# Substitutions in a nanobody designed against a Flavobacteriaceae PKD domain-containing protein

## Starting design

The starting design was a 122-residue nanobody directed at a PKD domain-containing protein from Flavobacteriaceae. All structures and binding effects were computed rather than measured.

Target: MVIFSCSEDDANSFFDCLGESSVTHIRHEPNSENSLRVELEIEYNGEYSVSRVNWKYGDGNEGTGLTTNHTYSSPGTYKVEATVAINEGGSNCSFTKERSISVE

Starting nanobody: QVQLVESGGGLVQAGGSLRLSCAASGLTFSTYNMGWFRQAPGKEREFVAAISTRGRTNYADSVKGRFTISRDNSKNTQYLQMNSLKPEDTAVYYCAAFDPSLQIINLRDFYWGQGTQVTVSS

Computed backbone of the complex, before any changes:
Amino acid sequence: MVIFSCSEDDANSFFDCLGESSVTHIRHEPNSENSLRVELEIEYNGEYSVSRVNWKYGDGNEGTGLTTNHTYSSPGTYKVEATVAINEGGSNCSFTKERSISVE
Amino acid sequence: QVQLVESGGGLVQAGGSLRLSCAASGLTFSTYNMGWFRQAPGKEREFVAAISTRGRTNYADSVKGRFTISRDNSKNTQYLQMNSLKPEDTAVYYCAAFDPSLQIINLRDFYWGQGTQVTVSS
């Protein structure tokens, strides 16, 4: 039996998370020594703390951390996803950010 | 098939007002959370406002105090009243509908309209 967990508090947490998503951004910079390598970072401009970041690099590989890097096997445009969790005083707040990144 | 159709966009002078509408069909409107997002050229689609099935609202900091979201379940329609418009508000505005049971915000899980252009001239 699935217990319905959609309380008024659950609705509040989700809606607060919409605002947190708007102040969170994927930043990227190419590596100067290897054009197939990118440096990735989550920039968070909100009042809470980022508790977890999970990356999908768009080539089947994954990573974790507020900052990370990845080397692609070939040039191309990759859709990079980051699933970010924010610690909102015991409430879950998670969202996914995406960015298309070209490596040459 | 779910359809969300925005209207009310247009060209307006800075300091002016617009009211956007989004008519929904193909879903039980009263059971969905509704929202507005916007996207300017070359930028990520960003959250503007949302309203829950119970009428709770949330706003992006950049629009608080200027924009008001509302819904009328009898008309399957949500609204965005935009006051004190600034050139920075220029974007395509998208209506969104999303299931209250979602645990993680992933925009691919939302239903989207086609968007309506809002242009604010200085």

Numbering is sequential along each chain, not by an antibody scheme.

The nanobody sat across a helical region and neighbouring strands of the target. CDR2 gathered around target F15 and formed salt bridges with E8 and D16. CDR3 covered target F14, C17 and L18 and made backbone hydrogen bonds to the strand at S94 and T96. From the framework, F47 lay against target L18 and E44 paired with target K97.

Each round altered one nanobody residue in the baseline, the best design up to that point.

## Round 1: F110Y

For binding to the target, F110Y was predicted to be very harmful. F110 in CDR3 had grazed target F14 and L18, and with tyrosine no reliable complex was obtained. The added hydroxyl may have been hard to accommodate in these nonpolar surroundings.

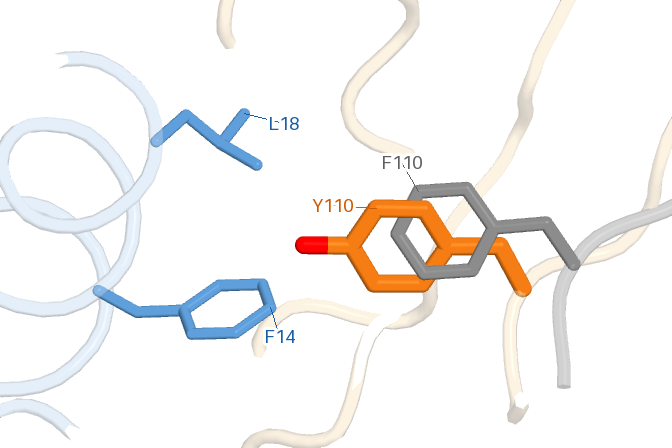
F110Y beside target F14 and L18, with the old side chain gray, the new one orange and target residues blue. Throughout, dashed lines are the polar contacts of just the one model drawn; the text counts only contacts that most of the models share.

## Round 2: I51V

Predicted binding after I51V remained comparable, and the baseline was retained. Both side chains at this CDR2 position only brushed target F15, so the methyl group removed apparently contributed little.

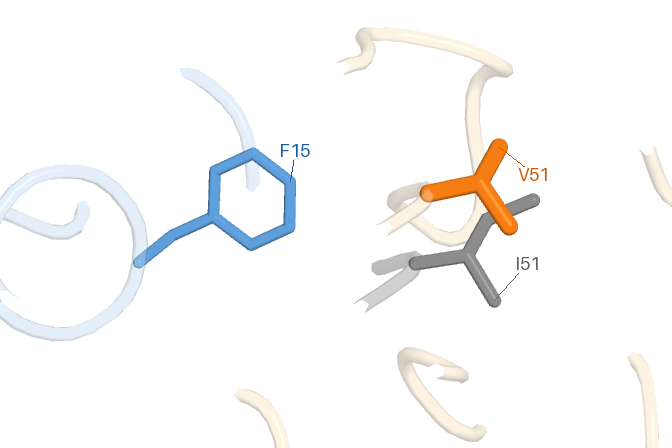
I51V near target F15.

## Round 3: I51T

I51T seemed to diminish predicted affinity. Threonine kept the same marginal contact with target F15, leaving the decline unexplained by the interface. Since similarly shaped valine was tolerated, polarity was the likely cause, perhaps through the nanobody's own packing.

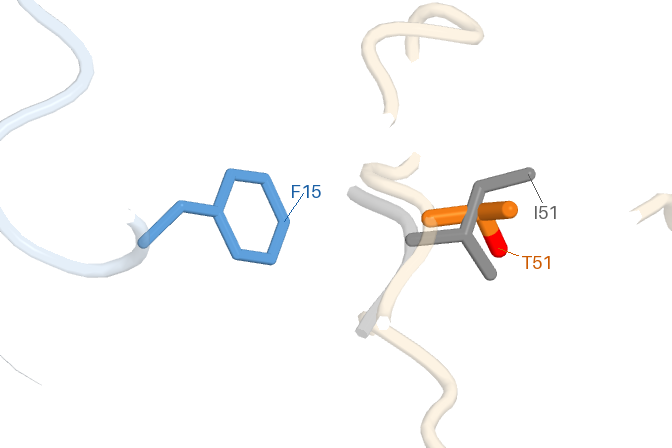
I51T near target F15.

## Round 4: R56L

R56L left computed affinity much higher and became the baseline. In CDR2, arginine had hydrogen-bonded to target N12 and formed a salt bridge with D16, whereas leucine packed against E8, N12 and F15. Nanobody F37 gained contact with target L18, and nanobody N58 moved its hydrogen bond from the F15 backbone to D16. Covering the F15 ring was plausibly worth more than a salt bridge competing with water.

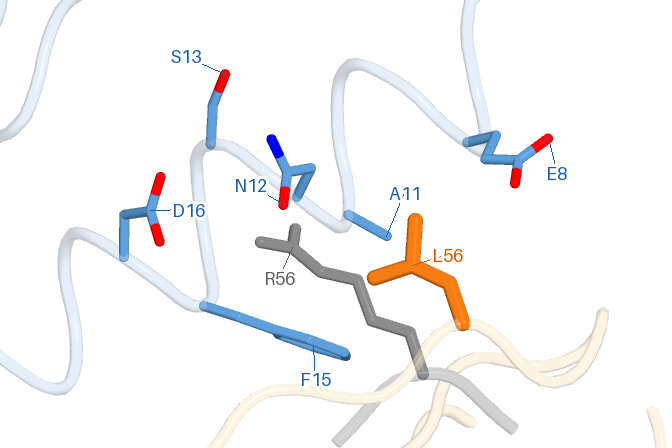
R56L among target E8, N12, F15 and D16.

## Round 5: F98A

By prediction, F98A gave a far poorer binder than the baseline. The CDR3 phenylalanine had rested on target F14 and F15, but alanine scarcely reached F14. Nanobody E44 also lost its bonds to target H25 and K97, and F47 its backbone hydrogen bond to target S22, suggesting that the ring helped seat the whole nanobody.

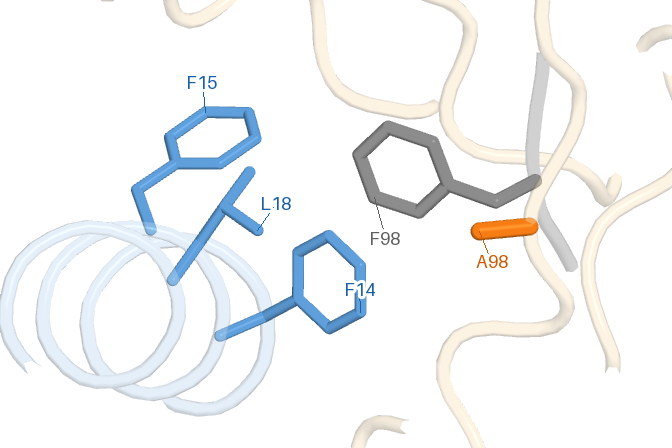
F98A beside target F14, F15 and L18.

## Round 6: L56V

L56V was computed to be strongly detrimental to binding. Valine kept leucine's contact with target F15 but not those with E8 and N12. The pose shifted, separating nanobody N33, F37 and E44 from target F15, L18 and H25, respectively. Hydrophobicity alone appeared insufficient without leucine's reach.

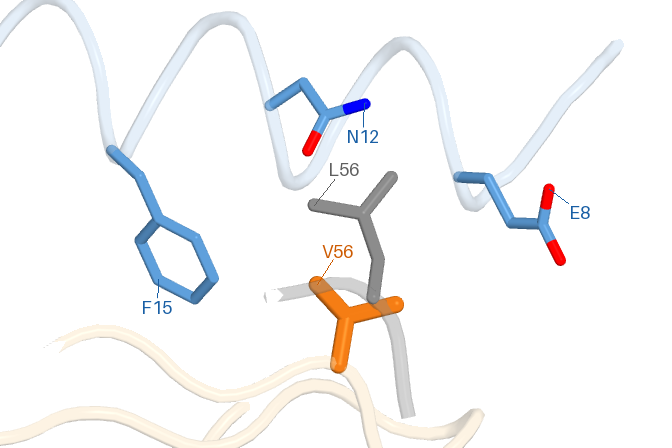
L56V beside target E8, N12 and F15.

## Round 7: I105V

Modelled binding improved after I105V, which joined R56L in the baseline. Like isoleucine, this CDR3 valine packed against target F14, C17, L18 and F95 and made backbone hydrogen bonds with S94 and T96. The unchanged contacts did not explain the gain, although the smaller side chain may have fitted more comfortably between helix and strand.

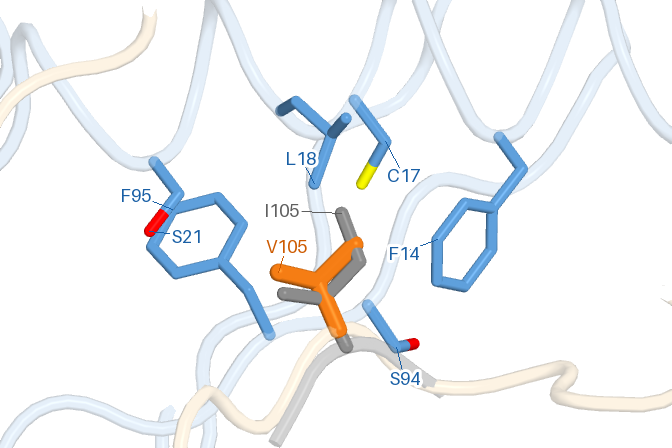
I105V among target F14, C17, L18, S94 and F95.

## Round 8: F110L

F110L appeared to diminish predicted affinity sharply. F110 now packed fully against target F14 and L18, and leucine yielded no dependable binding mode. Together with the tyrosine result, this suggested a need for a side chain both aromatic and wholly nonpolar.

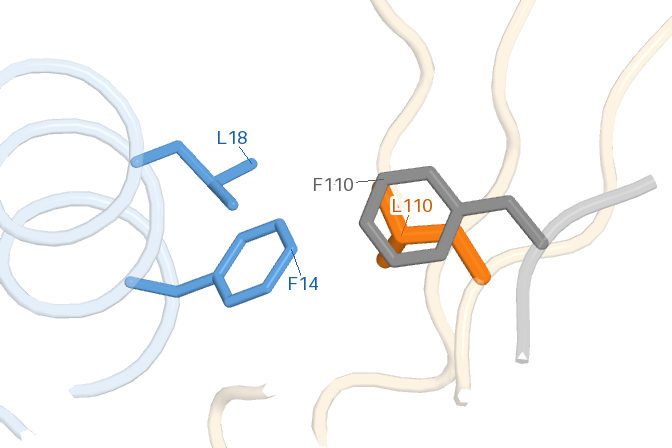
F110L beside target F14 and L18.

## Round 9: N33Y

N33Y left expected affinity far lower. In CDR1, asparagine had packed against target F15, and tyrosine added A11 and F14, while nanobody F98 gained target L18. However, nanobody F47, L56 and N58 lost interactions with target S22, F15 and D16, respectively. The bulky ring probably made its contacts at its neighbours' expense.

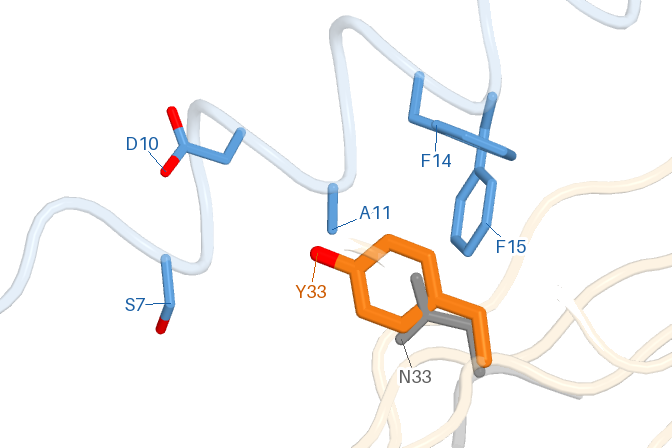
N33Y near target A11, F14 and F15.

## Round 10: S52N

The S52N variant was predicted to bind much more weakly than the baseline. Asparagine preserved this CDR2 serine's packing on target F15 but not its hydrogen bond to E8. Nanobody N58 regained its bond to the F15 backbone, but L56 and F37 parted from target F15 and L18. The larger amide may have crowded the loop.

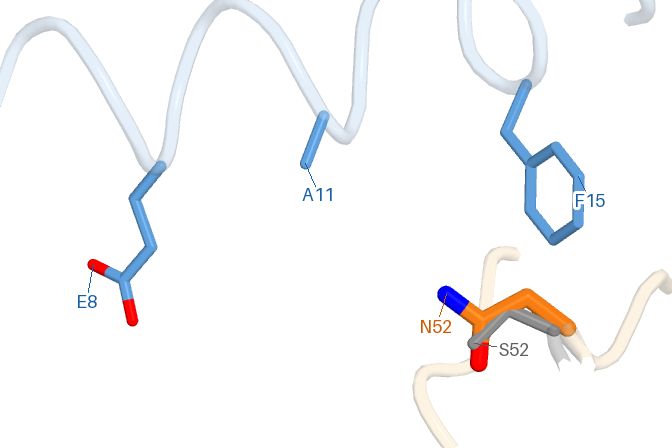
S52N beside target E8, A11 and F15.

## Round 11: A50L

The predicted effect of A50L on binding was severely harmful. Alanine in CDR2 had lain against target F15, and with leucine the nanobody could not be placed with confidence. The target's ring presumably needed the space left by a small side chain.

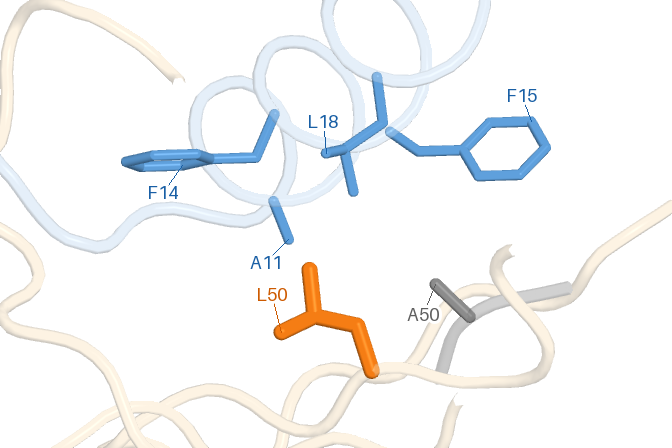
A50L near target F14, F15 and L18.

## Round 12: Q103T

Computed binding after Q103T stayed much the same, and the substitution was not adopted. Both residues at this CDR3 position made only glancing contact with target F14 and S94, consistent with a peripheral role.

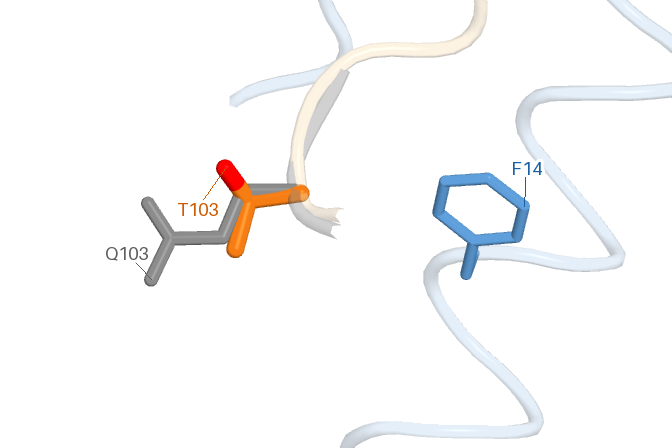
Q103T near target F14.

## Round 13: L56R

The reversion L56R seemed to reduce modelled affinity greatly. Leucine had packed against target N12 and F15, whereas arginine touched and hydrogen-bonded to N12 alone. Nanobody N58 returned to the F15 backbone, and F37 lost target L18. This largely mirrored round 4, indicating that leucine's advantage persisted alongside V105.

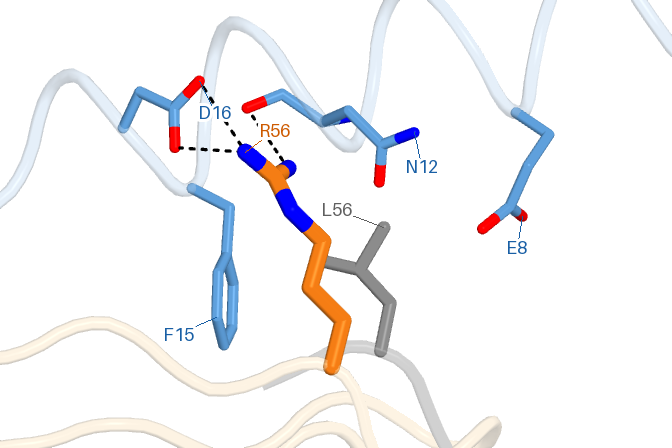
L56R among target E8, N12, F15 and D16.

## Round 14: L102Y

L102Y left predicted affinity substantially lower. Both side chains packed against target F14 from CDR3, but with tyrosine, nanobody F37, L56 and N106 lost target L18, F15 and T96, respectively. Such scattered losses suggested that the larger residue disturbed the overall fit.

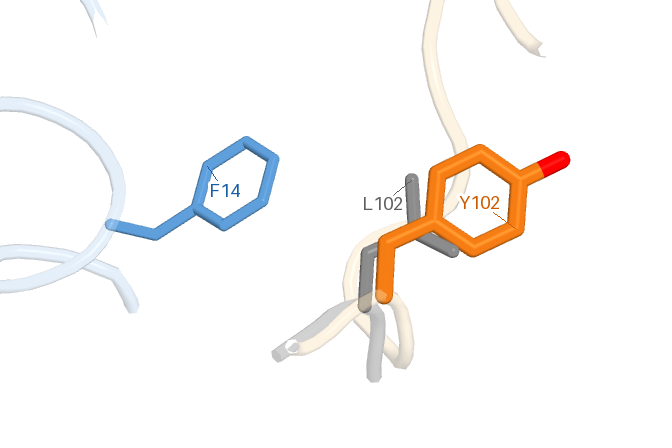
L102Y beside target F14.

## Round 15: I51Y

I51Y produced what was expected to be a far poorer binder. Isoleucine had only skimmed target F15, yet tyrosine gave no trustworthy complex. With the valine and threonine results, this pointed to a structural role in CDR2 suited to a compact nonpolar residue.

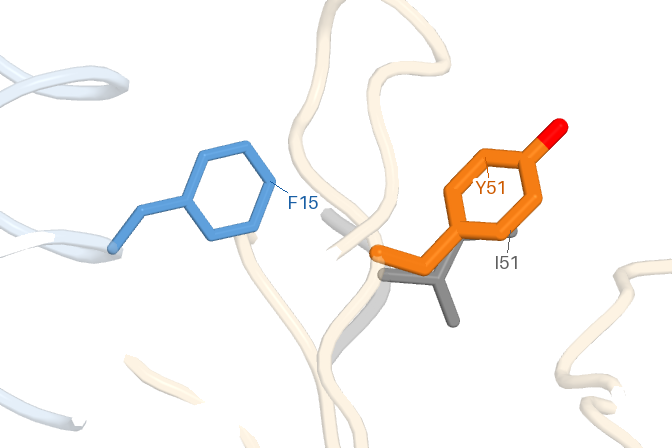
I51Y near target F15.

## Round 16: N33G

For target binding, N33G was modelled as highly unfavorable. Glycine gave up asparagine's packing on target F15 and made no stable contact. Nanobody E44 exchanged target H25 and K97 for R99, and F37 lost target L18, although F47 and F98 gained packing on target S22 and L18. Since tyrosine also fared badly, an intermediate size appeared to suit this position.

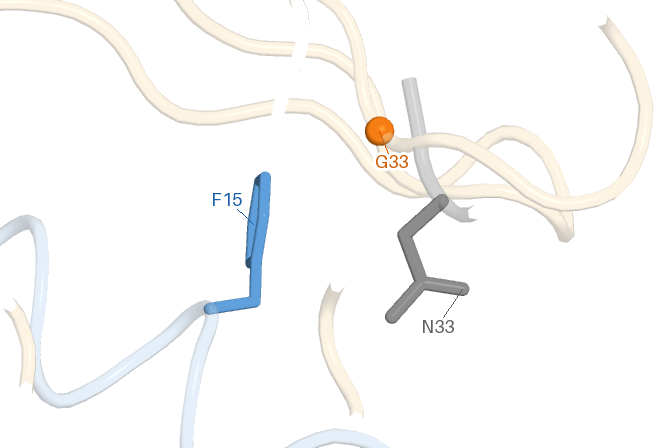
N33G near target F15.

## Final design

The best design carried R56L and I105V. Its interface was modelled with confidence, and it was predicted to bind far better than the starting nanobody.

Final nanobody: QVQLVESGGGLVQAGGSLRLSCAASGLTFSTYNMGWFRQAPGKEREFVAAISTRGLTNYADSVKGRFTISRDNSKNTQYLQMNSLKPEDTAVYYCAAFDPSLQIVNLRDFYWGQGTQVTVSS

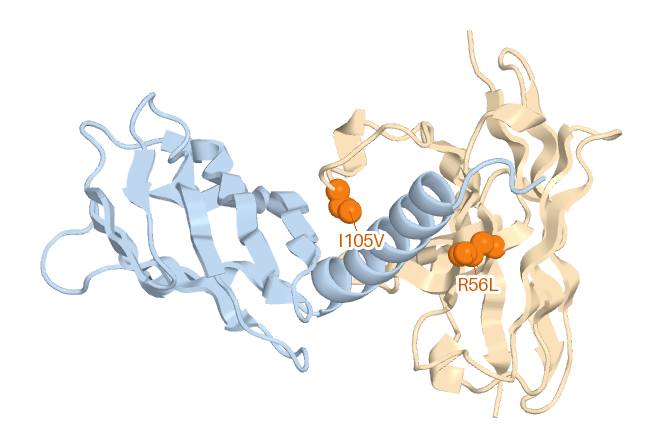
The final complex, with the target pale blue, the nanobody pale orange and the R56L and I105V side chains as orange spheres.

## What the predictions favored

The predictions favored a close, largely nonpolar fit around target F14, F15 and L18. Around F15, the preferred nanobody residues were small A50 and S52, mid-sized N33, and L56, which was long enough to reach target N12 as well. Against F14 and L18, they were phenylalanine at 98 and 110, leucine at 102, and valine at 105, whose backbone paired with the target strand. Position 51 accepted isoleucine or valine, and 103 glutamine or threonine.

Salt bridges from nanobody E44 to target K97, and from R108 to target E81 and E98, flanked this core but were not tested directly.

The predictions argued against extra bulk at nanobody positions 33, 50, 51, 52 and 102, truncation at 33 or 98, threonine at 51, arginine or valine at 56, and tyrosine or leucine at 110.